Student: What is the target?

Tutor: It is the recombination enhancement function protein from Rhodobacterales, or possibly one domain of it.

Student: And the site?

Tutor: It takes in the end of a helix, the loop that follows, and a stretch near the C-terminus.

Student: The target's sequence is: MTLTRRKPLARTGRLKPVSDKRRAYWNSPEGKAGLEHMRRVRELPCVICQRWGFVQTSPSEAHHAIHGRYSARKAPDTATLPLCCEHHRESNDPAKIALHANPSRWKREYGMDTDFLPIVADLLAGQMTPIKEGE

The starting design, a 69-residue minibinder, is: QPPKFRVLAIWMPAPGRWSLLYFDYRTGEYVRRRFTRRELRDFFRRNRGYYAARSEDLERFIRELIAEQ

Here is the predicted structure of the unmutated complex.
Amino acid sequence: MTLTRRKPLARTGRLKPVSDKRRAYWNSPEGKAGLEHMRRVRELPCVICQRWGFVQTSPSEAHHAIHGRYSARKAPDTATLPLCCEHHRESNDPAKIALHANPSRWKREYGMDTDFLPIVADLLAGQMTPIKEGE
Amino acid sequence: QPPKFRVLAIWMPAPGRWSLLYFDYRTGEYVRRRFTRRELRDFFRRNRGYYAARSEDLERFIRELIAEQ
């Protein structure tokens, strides 16, 4: 008799089922590294506030890049950058442009979000890299 | 008279918790410190006249912060 994979049924249908693929990802080394990367990104200053000299008045969120090579391909969890709410989702500050509220104006004013990924990598490598004067 | 440090960034990573990044001209080092809002206000009050901020938004925020009761 070949081995049959017999598992007890999962507890009740009220729990949201997690797909086998998503569960495998979260348990994998890649999934765990991605979650840790995003946790660390949320501790960094918003790259727009830092670059343009704004005071950041909301916590950073981990934004998955959507420009350049990610315009047609979902960015991995390691291709995330810190954006405050005002630069990411919505802004009540007229000086700050939120990407999801005004994507064309955000790109026009701030450039491509992928351009910040090397900066994030430097910050996570443990260097407290300043905003370079004259840039 | 040259400033002792230059304010580069101020951000709030969580409610009631503030972070400050500055360049210290005396040591030549970048310094990151954590403060409550009151501690941040007191830090800038103690250093009035000895810092410059790299942007108008930072300067305005600091001026308003040190004026709070």

Tutor: Every structure and every change in binding here is computed rather than measured. We compare each variant with the incumbent, the best design so far.

Student: The starting design has no reliable placement on the target, so binder loop residue S55 has no known partner. Will S55R let it engage more strongly?

Tutor: No, less strongly, the prediction says. The placement stays uncertain, so no contact explains the drop.

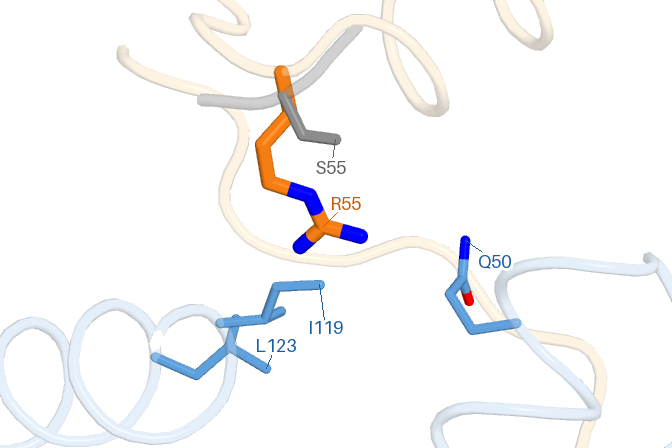
S55R and target Q50, I119 and L123, with the old binder laid onto the new pose; close-ups show old side chains gray, new ones orange and target residues blue. The close-ups each come from a single predicted structure, whose polar contacts are dashed; the discussion ignores those that don't recur across predictions.

Student: Binder A52, also in a loop, has no known partner either. Is predicted binding diminished in the A52E variant?

Tutor: No, predicted binding is undiminished, though no better. The binder still finds no settled position, and we keep the starting design.

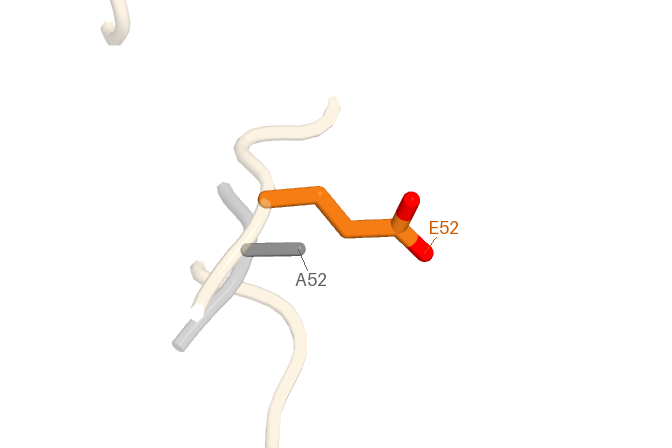
A52E, with no target residue close enough to draw.

Student: V7I+L58Q alters the binder's first strand and second helix, where neither old residue has a definable contact. Is this a weaker or stronger partner?

Tutor: Far stronger, by prediction, and it becomes the incumbent. The binder now has a defined pose, with Q58 against target V55 and I7 making no lasting contact. Glutamine may suit an interface edge, offering carbons to the valine and an amide to water, but neither swap is tested alone.

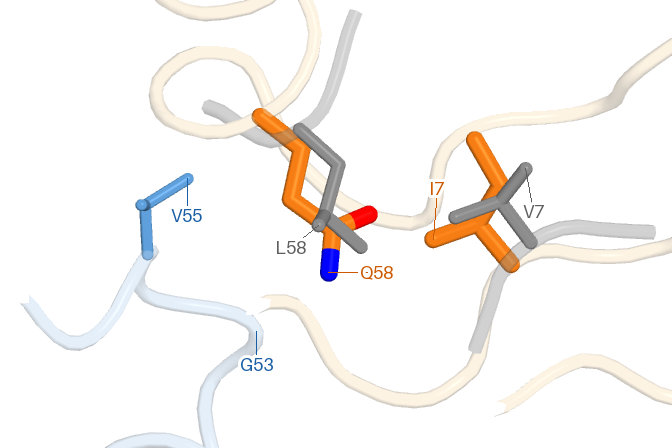
L58Q and V7I, with target G53 and V55.

Student: In the third strand, binder R33 rests on target G134 and forms a salt bridge with E135. Is R33K expected to bind less well than the incumbent?

Tutor: No, comparable binding is predicted. Lysine keeps neither contact, and binder S55 leaves target G53, so these interactions seem to add little. The incumbent stays.

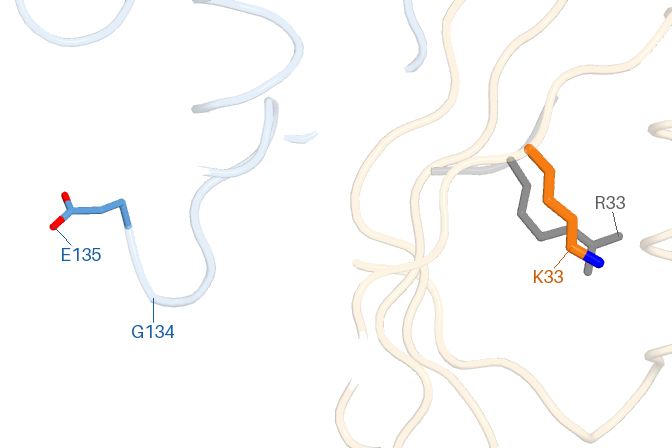
R33K, with target G134 and E135.

Student: Binder E29, in the third strand, has a salt bridge with target K132. Binder D57, in the second helix, lies against target F54 and hydrogen-bonds to the V55 backbone, near the like-charged target D93. Will E29L+D57P strengthen engagement?

Tutor: No, the model expects it to weaken. L29 loses the bridge, P57 only grazes target G53 and V55, and binder Q58 comes off V55, although binder R32 gains a hydrogen bond to the target's E43 backbone. Proline cannot replace aspartate's side-chain hydrogen bond and may disturb the helix, but either swap could be responsible.

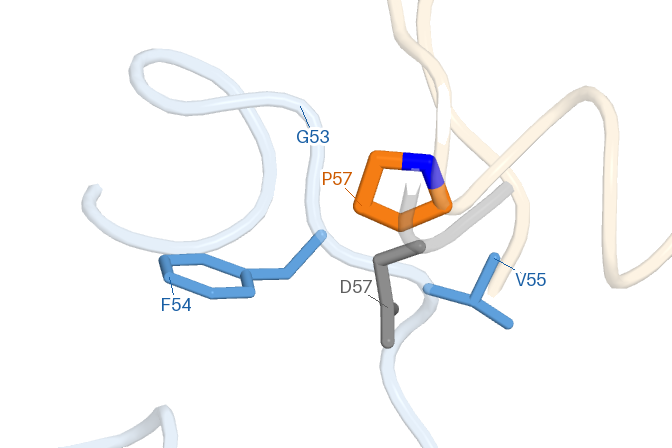
D57P, with target G53, F54 and V55.

Student: Binder F61, in the second helix, sits against target V55. Is modelled binding diminished with F61V?

Tutor: Yes, greatly diminished in the prediction, and the pose becomes unreliable. Valine is hydrophobic too, but probably too short to cover target V55, and its branching suits helices poorly.

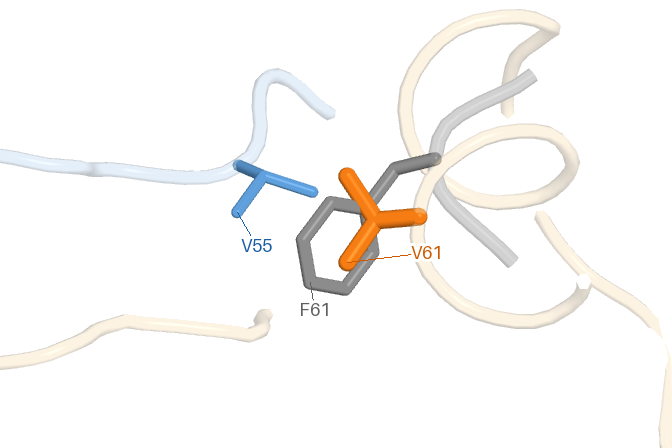
F61V, with target V55.

Student: Binder R34, in the third strand, forms a salt bridge with target E133. Is R34Y a weaker or stronger partner?

Tutor: Weaker, it appears from the model. Tyrosine finds no stable contact, and losing the positive charge opposite that glutamate is the likely cost.

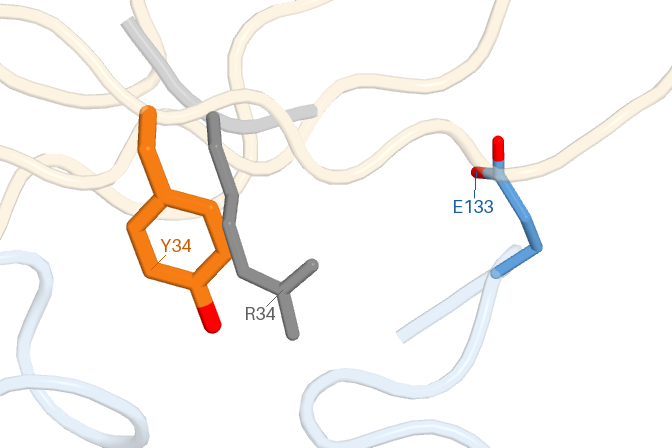
R34Y, with target E133.

Student: Back to binder D57, which touches target F54 and bonds to the V55 backbone near D93. Would D57L be predicted to bind less well?

Tutor: Yes, much weaker binding is predicted, with no dependable pose. Leucine removes the like-charge pairing but, like proline, has no polar side chain. I infer that the hydrogen bond is worth more than any repulsion costs.

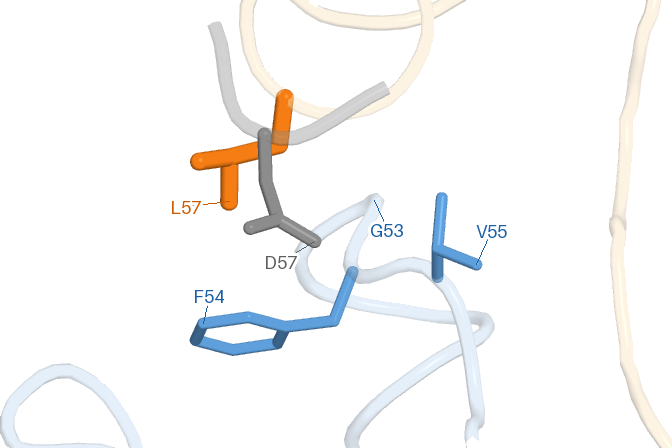
D57L, with target G53, F54 and V55.

Student: Binder loop residue R54 hydrogen-bonds to the backbone of target Q50 and R51. Will R54I let the binder engage more strongly?

Tutor: No, about as strongly, as modelled. Isoleucine has no persistent contact, so those bonds look dispensable. The incumbent keeps its arginine.

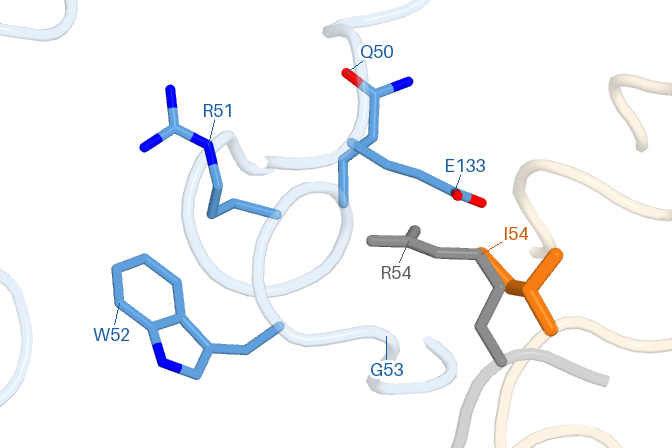
R54I, with target Q50, R51, W52, G53 and E133.

Student: R54D puts an acid in place of the same arginine and its backbone bonds. Is predicted binding diminished?

Tutor: Yes, computed binding is diminished. D54 holds on to nothing, though binder P15 now meets target P59 and binder R32 meets target I131. Isoleucine loses the same bonds without penalty, so the charge is the likelier problem: carbonyl oxygens at a helix's end make poor neighbours for a carboxylate.

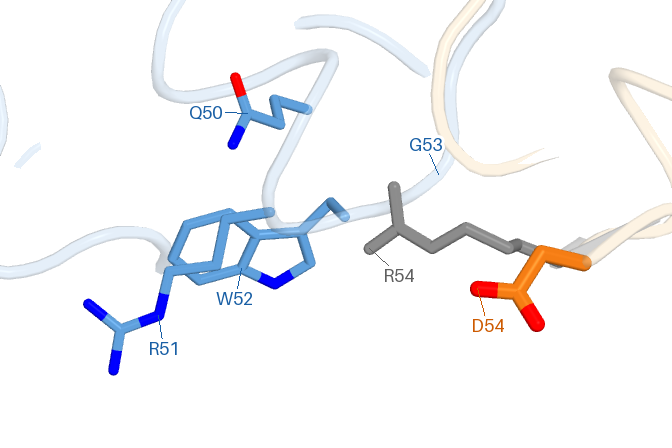
R54D, with target Q50, R51, W52 and G53.

Student: Binder I10, in the first strand, leans on target V55 and pairs backbone to backbone with Q56. Binder R33 has its contacts with target G134 and E135. Is I10Q+R33H a weaker or stronger partner?

Tutor: Much weaker, the prediction suggests. Q10 only brushes target V55 and Q56, while H33 stays on G134 and bonds to the E135 backbone. Binder L8 gains a hydrogen bond to target Q50, but binder M12, R54 and D57 lose theirs to target Q56, R51 and V55, respectively. Since R33K is tolerated, I suspect the polar residue at 10, though this pair cannot prove it.

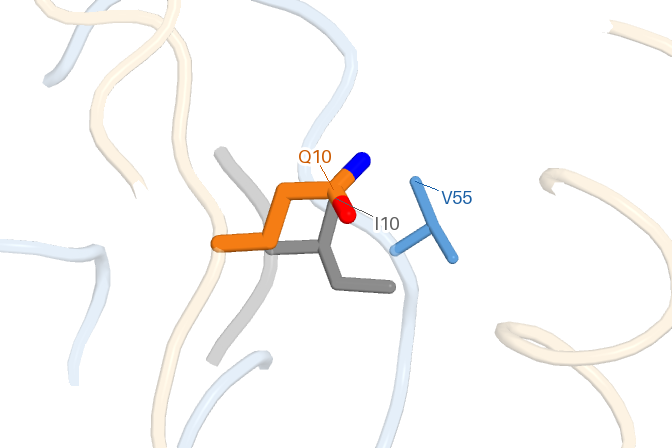
I10Q, with target V55.

Student: In the third strand, binder R32 makes backbone hydrogen bonds with the backbone of target K132 and G134. Would R32A be expected to bind less well?

Tutor: No, comparable binding is expected, and the swap is not kept. Those bonds go, and alanine settles against target I131. The target's tail may accept more than one arrangement.

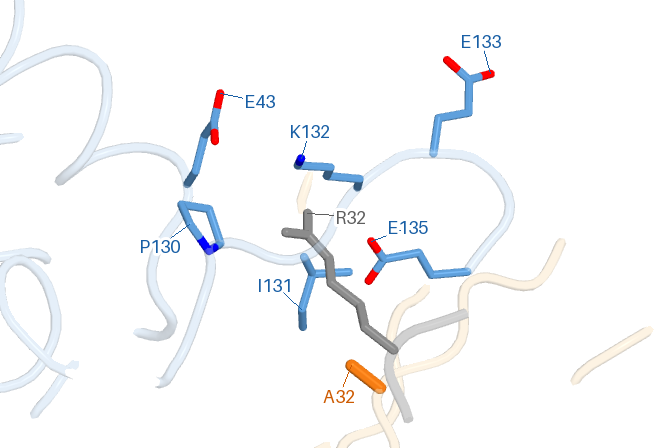
R32A, with target E43, P130, I131, K132, E133 and E135.

Student: Will F61L, at the binder's phenylalanine contact with target V55, give stronger engagement?

Tutor: No, far weaker engagement is predicted, and the placement becomes uncertain. Leucine is larger than valine and comfortable in helices, so the ring's reach and broad face are probably what both lack.

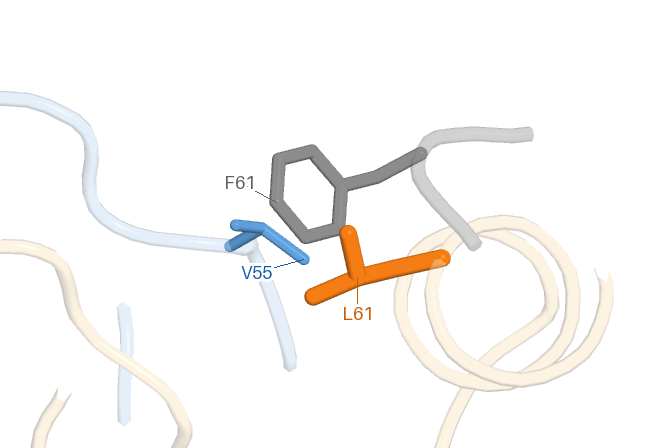
F61L, with target V55.

Student: Binder A9, in the first strand, makes no regular contact with the target. Is computed binding diminished with A9L?

Tutor: No, predicted binding is greatly enhanced, and this becomes the incumbent. The pose shifts, and L9 nestles against target P45 and Q50. Leucine likely fills space that alanine cannot reach, burying the proline ring and the glutamine's carbons.

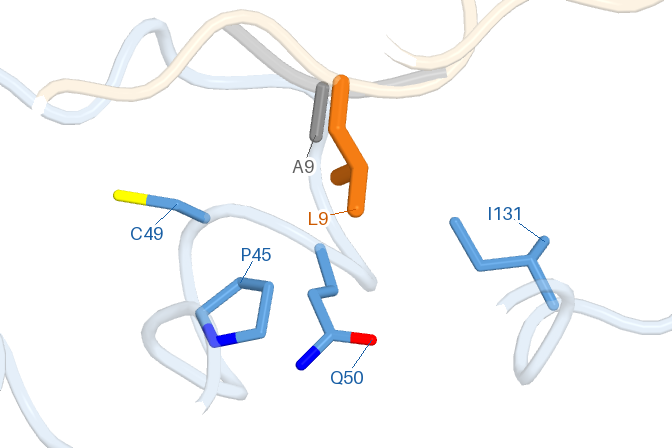
A9L, with target P45, C49, Q50 and I131.

Student: Binder F61 still lies on target V55. Is F61M a weaker or stronger partner?

Tutor: Weaker, it appears in the model. Methionine keeps the V55 contact, while binder L21 and Y30 reach target I131 and Y30 pairs with the target's K132 backbone. A long, flexible chain may partly imitate the ring, although the incumbent has changed since valine and leucine were tried.

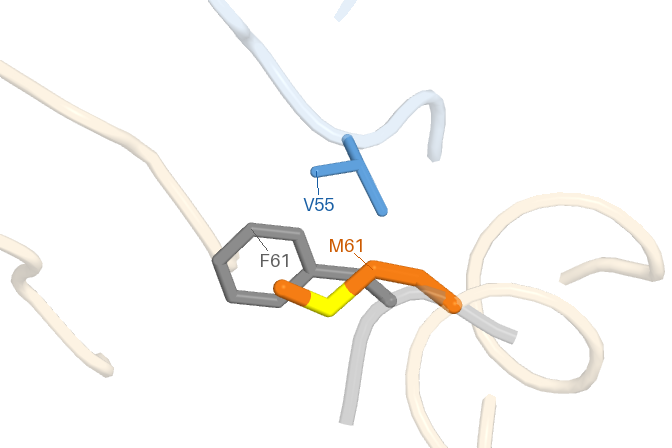
F61M, with target V55.

Student: Binder L9 touches target P45 and Q50, and binder E29 now has no steady partner. Is L9S+E29R predicted to bind less well?

Tutor: Yes, far weaker binding is expected. The pose moves, S9 hydrogen-bonds to target Q50, and R29 remains unengaged. Given the gain from A9L, the bond probably fails to replace leucine's nonpolar bulk, but E29R may contribute.

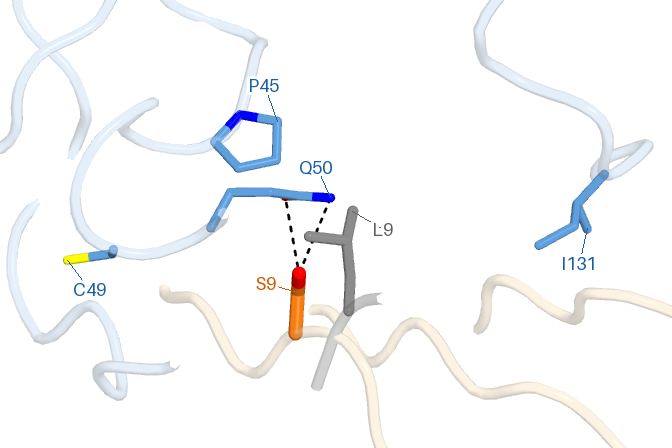
L9S, with target P45, C49, Q50 and I131.

Student: Binder I10 rests on target V55 and pairs with the Q56 backbone. Will I10A let the binder engage more strongly?

Tutor: No, much less strongly, by computation. The backbone bond survives but the V55 contact vanishes, suggesting that strand pairing needs side-chain burial to support it.

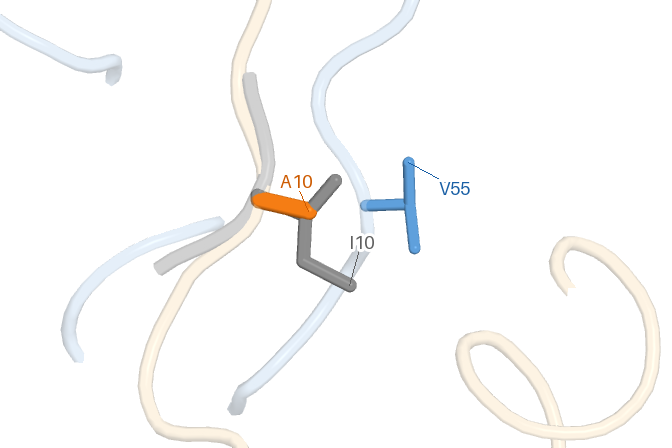
I10A, with target V55.

Student: Binder P13, in the first strand, only skims target P59. Is predicted binding diminished with P13E?

Tutor: No, modelled binding is enhanced, giving a new incumbent. E13 also just skims P59, but binder M12 now lies against it. The benefit may be indirect, with removal of the rigid proline letting its neighbour settle.

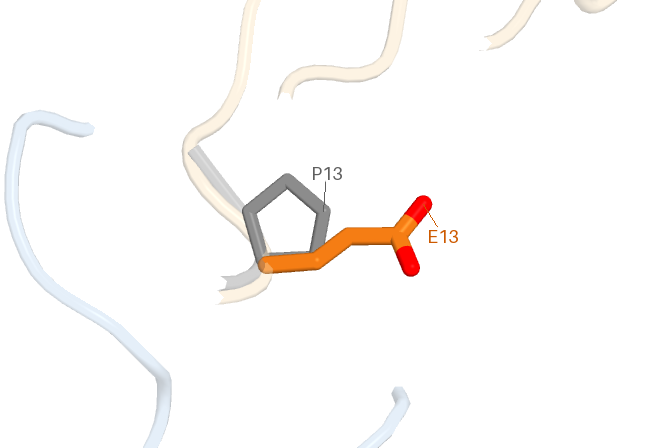
P13E, with no target residue close enough to draw.

Student: I10F+F61L changes binder I10 and F61, both of which touch target V55, with I10 also bonded to the Q56 backbone. Is it a weaker or stronger partner?

Tutor: Far weaker, the model indicates, with no trustworthy pose. A ring at 10 does not rescue its loss at 61. F61L alone is very damaging in an earlier incumbent, so we cannot judge I10F separately.

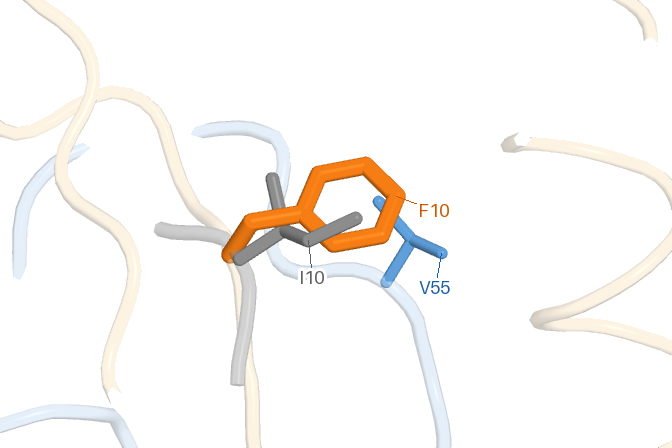
I10F, with target V55.

Student: Which design is best overall?

Tutor: The one carrying V7I+A9L+P13E+L58Q, which has a confidently modelled interface and is predicted to bind far better than the start: QPPKFRILLIWMEAPGRWSLLYFDYRTGEYVRRRFTRRELRDFFRRNRGYYAARSEDQERFIRELIAEQ

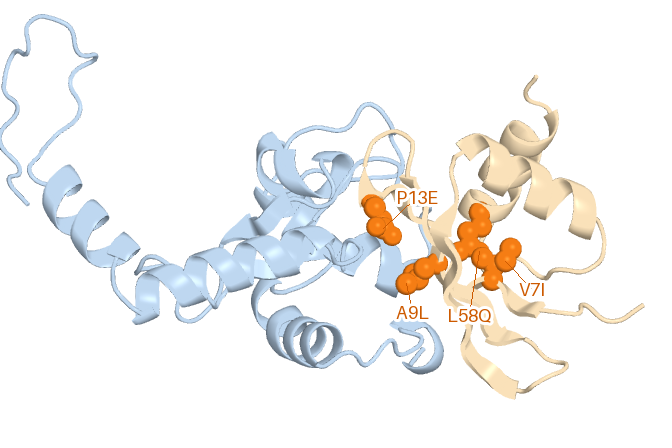
The final complex, with the target pale blue, the binder pale orange and side chains that differ from the start as orange spheres.

Student: So what does this target want from a binder?

Tutor: The predictions favor a strand paired with the target's Q56 backbone, through binder I10 and M12, with hydrophobic side chains around it. Target V55 is central, covered by binder I10, F61 and Q58. Of the residues tried, isoleucine does best at 10 and phenylalanine at 61. Leucine is favored at 9, against target P45 and Q50, and aspartate at 57, bonding to the target's V55 backbone despite nearby D93. Glutamate beats proline at 13, perhaps by helping binder M12 reach target P59.

Arginine is preferred to tyrosine at 34, although in the final pose it is binder R6 that pairs with target E133. Binder L8 and Y30 touch target P130, binder W11 touches target P45 and Q56, and binder W18 touches target T57, but none of these is tested by a swap. Binder positions 32 and 33 look more forgiving.

The predictions argue against small residues at 9 or 10, probably polar ones there too, an aliphatic replacement for the ring at 61, leucine at 57, and an acid at 54.